# Redesigning a minibinder against an Escherichia coli TolC family protein

A tyrosine stands out from the target's helical surface, its broad ring set among alanines, threonines and methionines. The target is a TolC family protein from Escherichia coli, possibly a single domain of it, and the binder was a helical miniprotein of 86 residues.

Target sequence: KTNNDINLQIAARDSYRFKLMATLTDVAEKTATAYMEVSRYQALCDAAQRNIHSLENVYNMAALRANAGLNSSSDELQAQTRIAGMRATLEQYQAQMASAKAHLAVLT

Starting binder: MSALKALIKALLKLIIKILSGGDDESFDKALKKEAKEIEKEVYENSAKSDENEEAAEEEWEKLKERLKSNIRSIFEKAIEKELEKE

Predicted complex (target, then binder):
Amino acid sequence: KTNNDINLQIAARDSYRFKLMATLTDVAEKTATAYMEVSRYQALCDAAQRNIHSLENVYNMAALRANAGLNSSSDELQAQTRIAGMRATLEQYQAQMASAKAHLAVLT
Amino acid sequence: MSALKALIKALLKLIIKILSGGDDESFDKALKKEAKEIEKEVYENSAKSDENEEAAEEEWEKLKERLKSNIRSIFEKAIEKELEKE
């Protein structure tokens, strides 16, 4: 074999090495990004659950006052409306978290 | 937290397998540093989301792009190092 044939073989090997490492870098980027999305929606779900807990305390206080005849049921209704809104938000975050987890599972 | 650490361990094992023939302590150190930074920033972003959702979302997109850039830089340095061993 000539020196040119040997040099072409060396260049081809280096090209395959570069392409393989570029592919792994791309997978790493996508996997890391997918992990960030799962982590974000988990944190948002946790925050929404804390907010619902706080609003339930507001509801319980309003219910106790209404049961004692100290106020109207308007405060109870307002609290219930806010809880329902936050539960809808939680459901949205849970769906997005499930979608992000499915995407991460495909990448790994 | 443990999921990000597990991801980084899996990526590290894959890279060591590819780079064979050397201990790449600087690569491992760079990955661990990036993992710690991201874990801190995810926590801070979730707390900021309670105060200003729009600002937190804008910051989140910037964090994702920074992670991509940092991971690419870490891998590109490892590739350059491997090519120099010829």

In the starting complex, the binder's first helix ran from that tyrosine, the target's Y35, to its M21. The second helix lay against the target's M36, S39 and A43, and the third stretched from the target's R40 to its F18. All structures and gains or losses in binding described here were computed from modelled interfaces, and none was measured. In each round a script altered the working design, meaning the best so far.

1. The first round combined L19F, K68E and F75L. Binder L19 had rested against the target's M21, K68 had grazed its E29 and T33, and F75 had covered its L24, T25 and A28. Predicted affinity fell, and the changes were dropped. The variant could not be placed reliably on the target. A smaller side chain at 75 and a negative charge near the target's E29 were both plausible causes, but neither was tested alone.

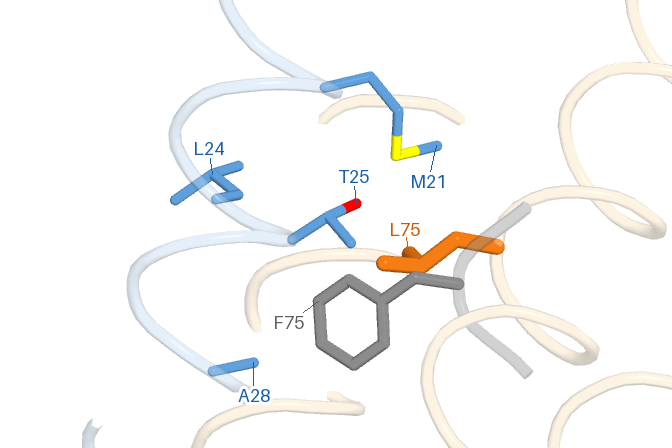
F75L beside the target's M21, L24, T25 and A28, with the old side chain in gray, the new one in orange and target residues in blue. Dashes in these pictures mark polar contacts in a single prediction; the discussion ignores those that don't recur across predictions.

2. I18Y replaced a binder isoleucine that lay against the target's L24. Predicted affinity held about level, so the starting sequence remained the working design. The tyrosine found no lasting partner, which suggested that the original contact contributed little.

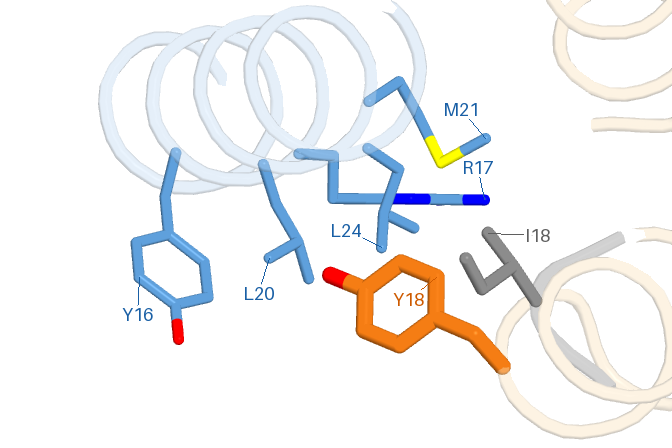
I18Y with the target's Y16, R17, L20, M21 and L24.

3. Next came L7I, E53D and E86F. Binder L7 had sat against the target's T31, A32 and Y35, and E53 had brushed its Y93. Binder E86 had formed salt bridges with the target's R13 and R17, close to the like charge of its D14. The set lowered predicted affinity and was discarded. No dependable binding arrangement emerged. Isoleucine branches nearer the backbone than leucine and may have fitted poorly, while phenylalanine could not preserve the salt bridges.

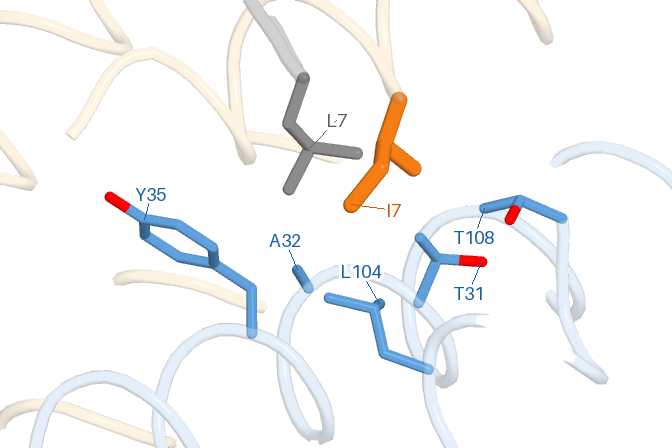
L7I among the target's T31, A32, Y35, L104 and T108.

4. L4F was paired with N45E. Binder L4 had leaned on the target's Y35 and made a backbone hydrogen bond to it, whereas N45 had only skimmed the target's R40. Predicted affinity declined, and the pair was set aside. The modelled complex was too uncertain to show whether the bulkier ring or the added charge was responsible.

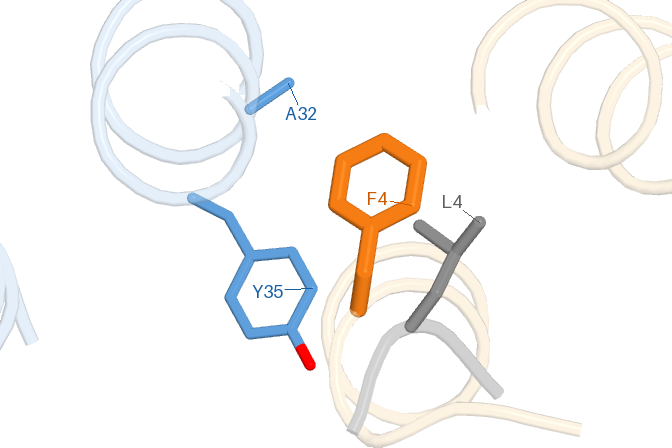
L4F next to the target's A32 and Y35.

5. I18R put a positive charge at the binder position facing the target's L24. There was no appreciable change in predicted affinity, and isoleucine stayed. The arginine made no persistent contact, and binder L7 lost touch with the target's A32. Since both tyrosine and arginine were tolerated, position 18 probably lay at the interface's edge.

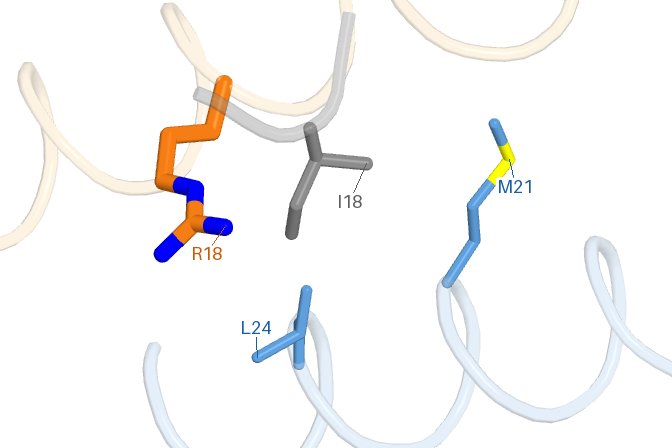
I18R near the target's M21 and L24.

6. K17A, E82L and E86D were made together. Binder K17 had no regular partner, E82 had just reached the target's R17, and E86 had paired with its R13 and R17 near D14. Predicted affinity rose, and this variant became the working design. None of the new residues held a stable contact in this model, so contacts did not explain the gain. The original salt bridges at 86 appeared dispensable.

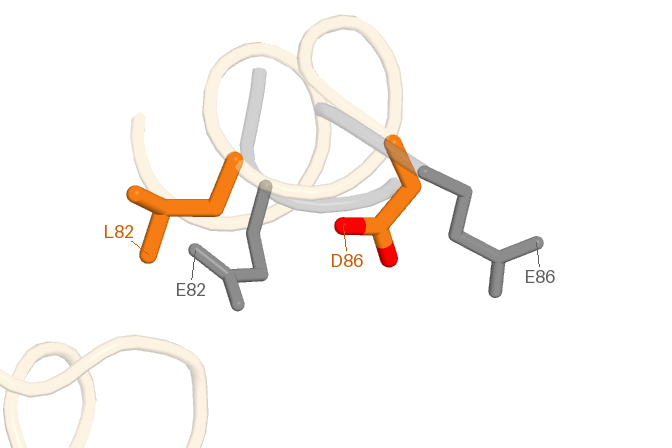
E86D and E82L, with the old binder superimposed on the new pose and no target residue near enough to draw.

7. This round introduced L7F, I38D and L67M. Binder L7 had touched the target's T31, I38 its M36, and L67 its A32 and M36. A fall in predicted affinity ruled the set out. The binder's placement became uncertain. Aspartate beside a methionine was a likely liability, because burying an unpaired charge is costly, although the other changes could have contributed.

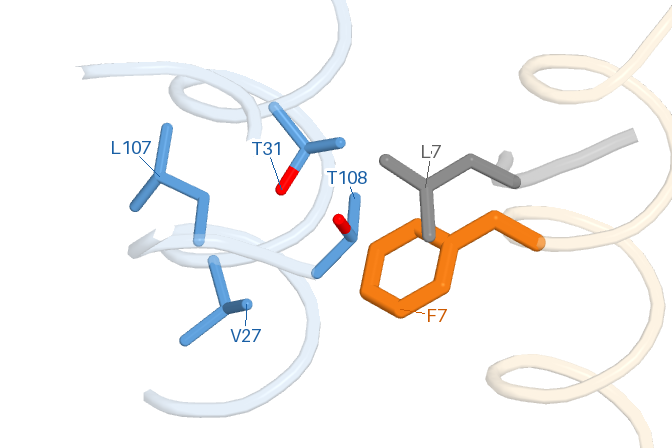
L7F with the target's V27, T31, L107 and T108.

8. W60N exchanged a binder tryptophan that spread across the target's M36, E37 and R40 and hydrogen-bonded to E37. Predicted affinity fell sharply, and tryptophan was retained. The model offered no trustworthy complex. Asparagine can also form hydrogen bonds, so the loss probably reflected the missing ring, whose broad face can cover methionine and the hydrocarbon portion of arginine.

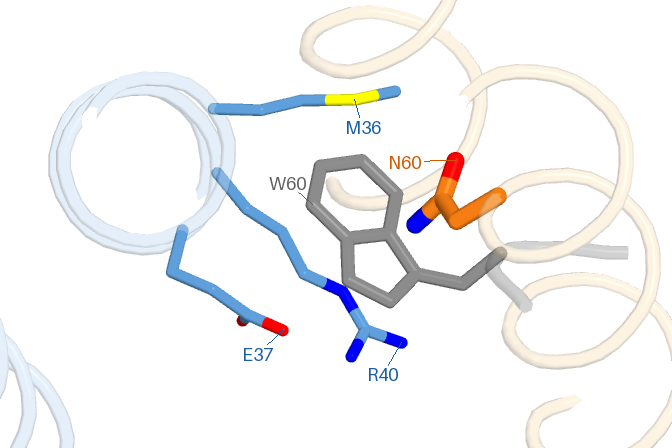
W60N beside the target's M36, E37 and R40, with the variant superimposed on the earlier design's pose.

9. S46I enlarged a binder serine that nestled against the target's A43 and L44. The result was a large drop in predicted affinity, and the change was rejected. No convincing pose was found. Although the neighbours were nonpolar, the space may have been too tight for a branched side chain.

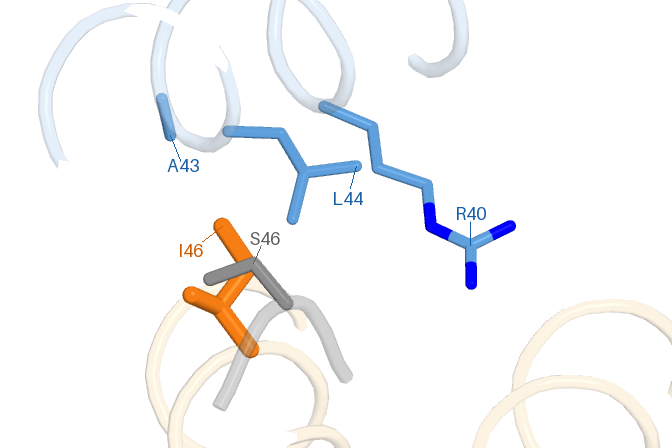
S46I facing the target's R40, A43 and L44.

10. N45V replaced a binder asparagine that by then hydrogen-bonded to the target's R40. Predicted affinity increased, and valine joined the working design. It had no consistent target contact itself. Binder W60 gained the target's L44 and gave up both its packing and its hydrogen bond with E37, while binder V42 left the target's R40. The benefit may have been indirect, through a reseating of the tryptophan.

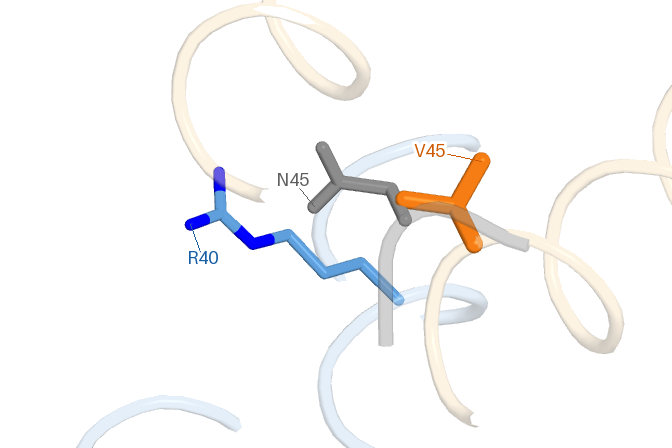
N45V and the target's R40.

11. W60V, L67I and I79L were tried as a group. Binder W60 had covered the target's M36, R40 and L44, L67 had met its A32 and M36, and I79 its M21. Predicted affinity plunged, leaving the working design as it was. The binder had no well-defined position. Despite the accompanying changes, the result agreed with round 8 in suggesting that a small residue, polar or not, could not replace the ring.

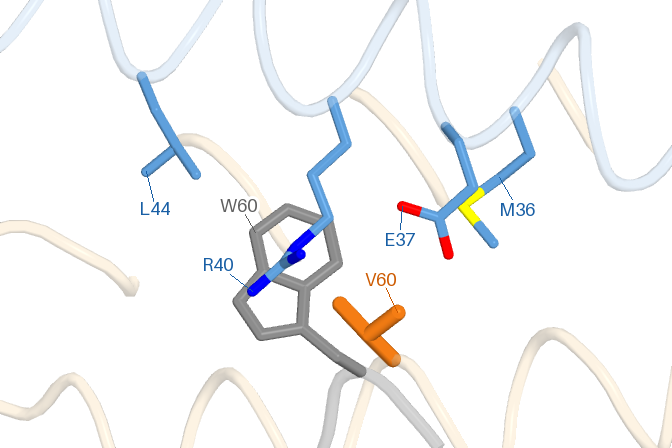
W60V with the target's M36, E37, R40 and L44.

12. L4V and L82I altered binder leucines resting on the target's Y35 and M21, respectively. Predicted affinity went down, and both leucines were kept. Binder V4 only grazed the target's Y35 and L104, and I82 its R17. The binder moved, bringing its L63 onto the target's M36 and its I71 onto A32, but pulling its A3 and L7 off the target's Y35 and its I18 off L24. Leucine's reach probably suited these sites better than branching near the backbone.

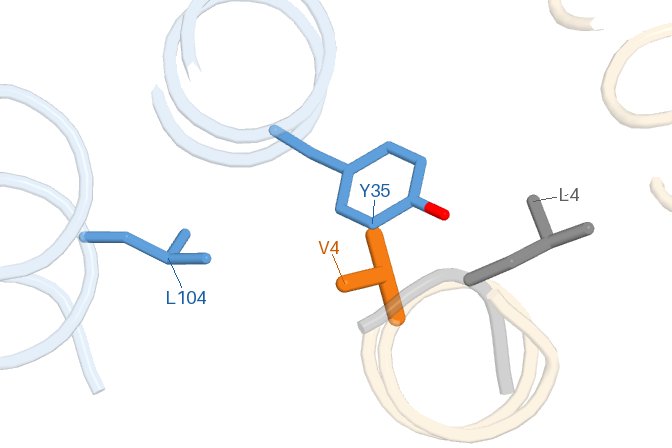
L4V beside the target's Y35 and L104.

13. D50P accompanied K64L. Binder D50, in a loop, had brushed the target's N51, while K64 had lain against its T33 and M36 and formed a salt bridge with its E37. Predicted affinity climbed, and both changes were carried forward. Binder L64 preserved the packing without the salt bridge, and P50 lightly touched the target's L44 and A47. Binder A10, L14 and E51 gained the target's T108, V27 and A47, respectively, while binder V42, S46 and E57 lost its S39, A43 and R40. Leucine may have suited the methionine better, or proline may have stiffened the loop; their effects were not separated.

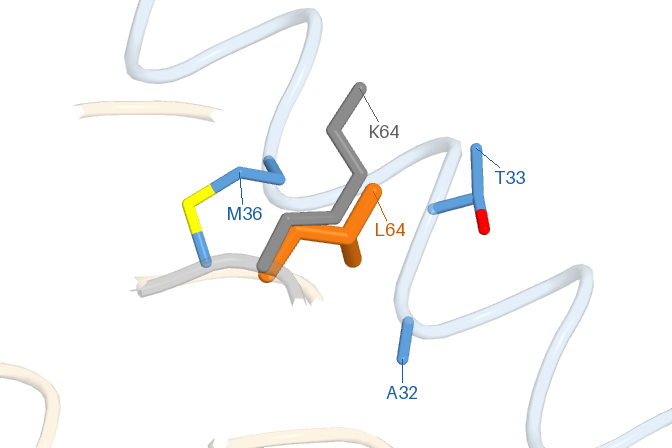
K64L with the target's A32, T33 and M36, the old binder superimposed on the new pose.

14. F75A removed the binder ring lying over the target's T25 and A28. Predicted affinity fell, so phenylalanine stayed. Alanine scarcely reached the target's T25, and binder L14 and L82 lost the target's A28 and M21. Binder L64, L82 and D86 gained the target's A32, R17 and R13, respectively, apparently without compensating. The ring likely filled the space above small target side chains, a reading also consistent with round 1.

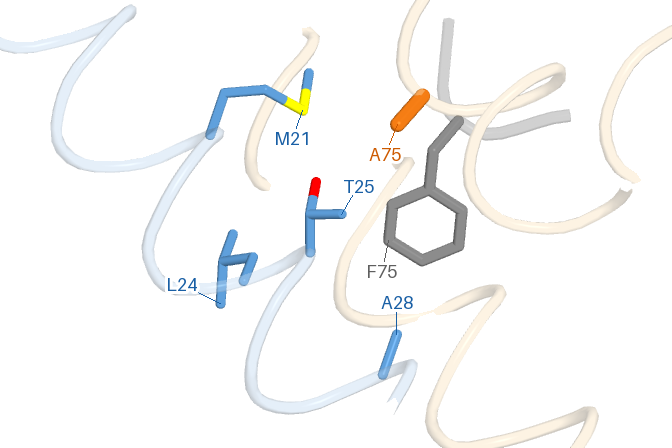
F75A among the target's M21, L24, T25 and A28.

15. E57N, L67I and I79L were combined. Binder E57 had no lasting partner, L67 had contacted the target's A32, Y35 and M36, and I79 its M21. The trio reduced predicted affinity and was not adopted. Binder N57 hydrogen-bonded to the target's R40 and L79 reached its F18 and M21, but I67 kept only a glancing contact with its A32. The binder settled differently, and its A3 and L7 left the target's Y35. Weaker central packing may have outweighed the new contacts.

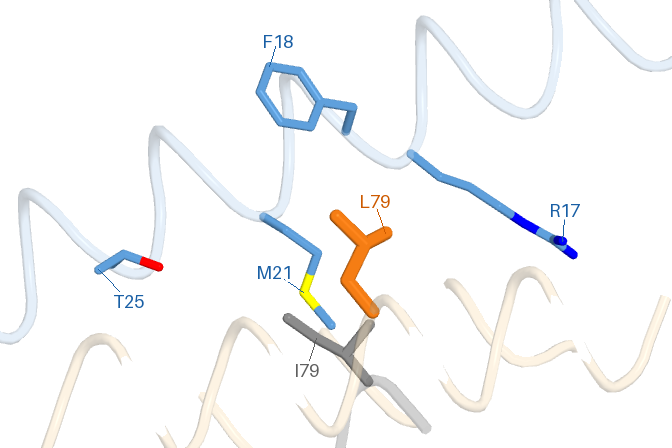
I79L with the target's R17, F18, M21 and T25.

16. N52V, L67W and L82V were introduced together. Binder N52 had skimmed the target's L44 and Y93, L67 had lain against its A32, Y35 and M36, and L82 against its M21. Predicted affinity dropped steeply, and the variant was abandoned. Neither valine held a contact. Binder W67 kept all of leucine's partners and hydrogen-bonded to the backbone of the target's A32. The binder nevertheless shifted, gaining polar links to the target's Y35 and R40 while its L7, L14 and E51 lost the target's A32, A28 and A47. The large ring may have wedged the surfaces apart, though it was not tested alone.

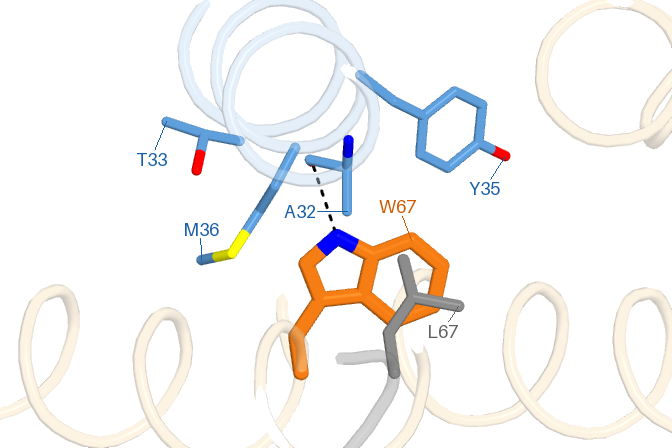
L67W beside the target's A32, T33, Y35 and M36.

The best design was that of round 13, carrying K17A, N45V, D50P, K64L, E82L and E86D. Its predicted affinity was far above that of the start, and its interface was modelled with confidence.

Final binder: MSALKALIKALLKLIIAILSGGDDESFDKALKKEAKEIEKEVYEVSAKSPENEEAAEEEWEKLLERLKSNIRSIFEKAIEKLLEKD

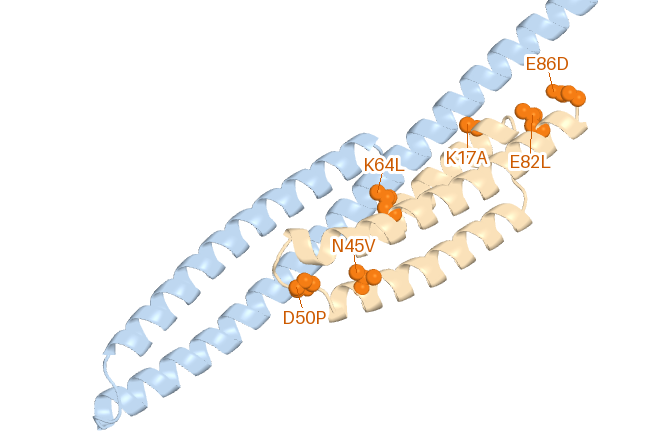
The whole final complex, with the target in pale blue, the binder in pale orange and side chains that differ from the start as orange spheres.

Overall, the predictions favored close nonpolar packing along the target's helical face. Single changes gave the clearest guidance: tryptophan at binder position 60, over the target's M36 and R40; phenylalanine at 75, over its T25 and A28; small serine at 46; and valine rather than asparagine at 45. Grouped changes supported, less directly, leucines at binder positions 4, 7, 64 and 67 around the target's A32, Y35 and M36, and at 82 against its M21. Polar contacts bordered this core in the final model, with binder E53, R72 and D86 pairing with the target's R40, E29 and R17, and binder E51 hydrogen-bonding to its N51. Binder position 18 tolerated variety. The predictions argued against shrinking either aromatic anchor, adding bulk at 46, reshaping the central leucines, or giving up close packing for extra hydrogen bonds.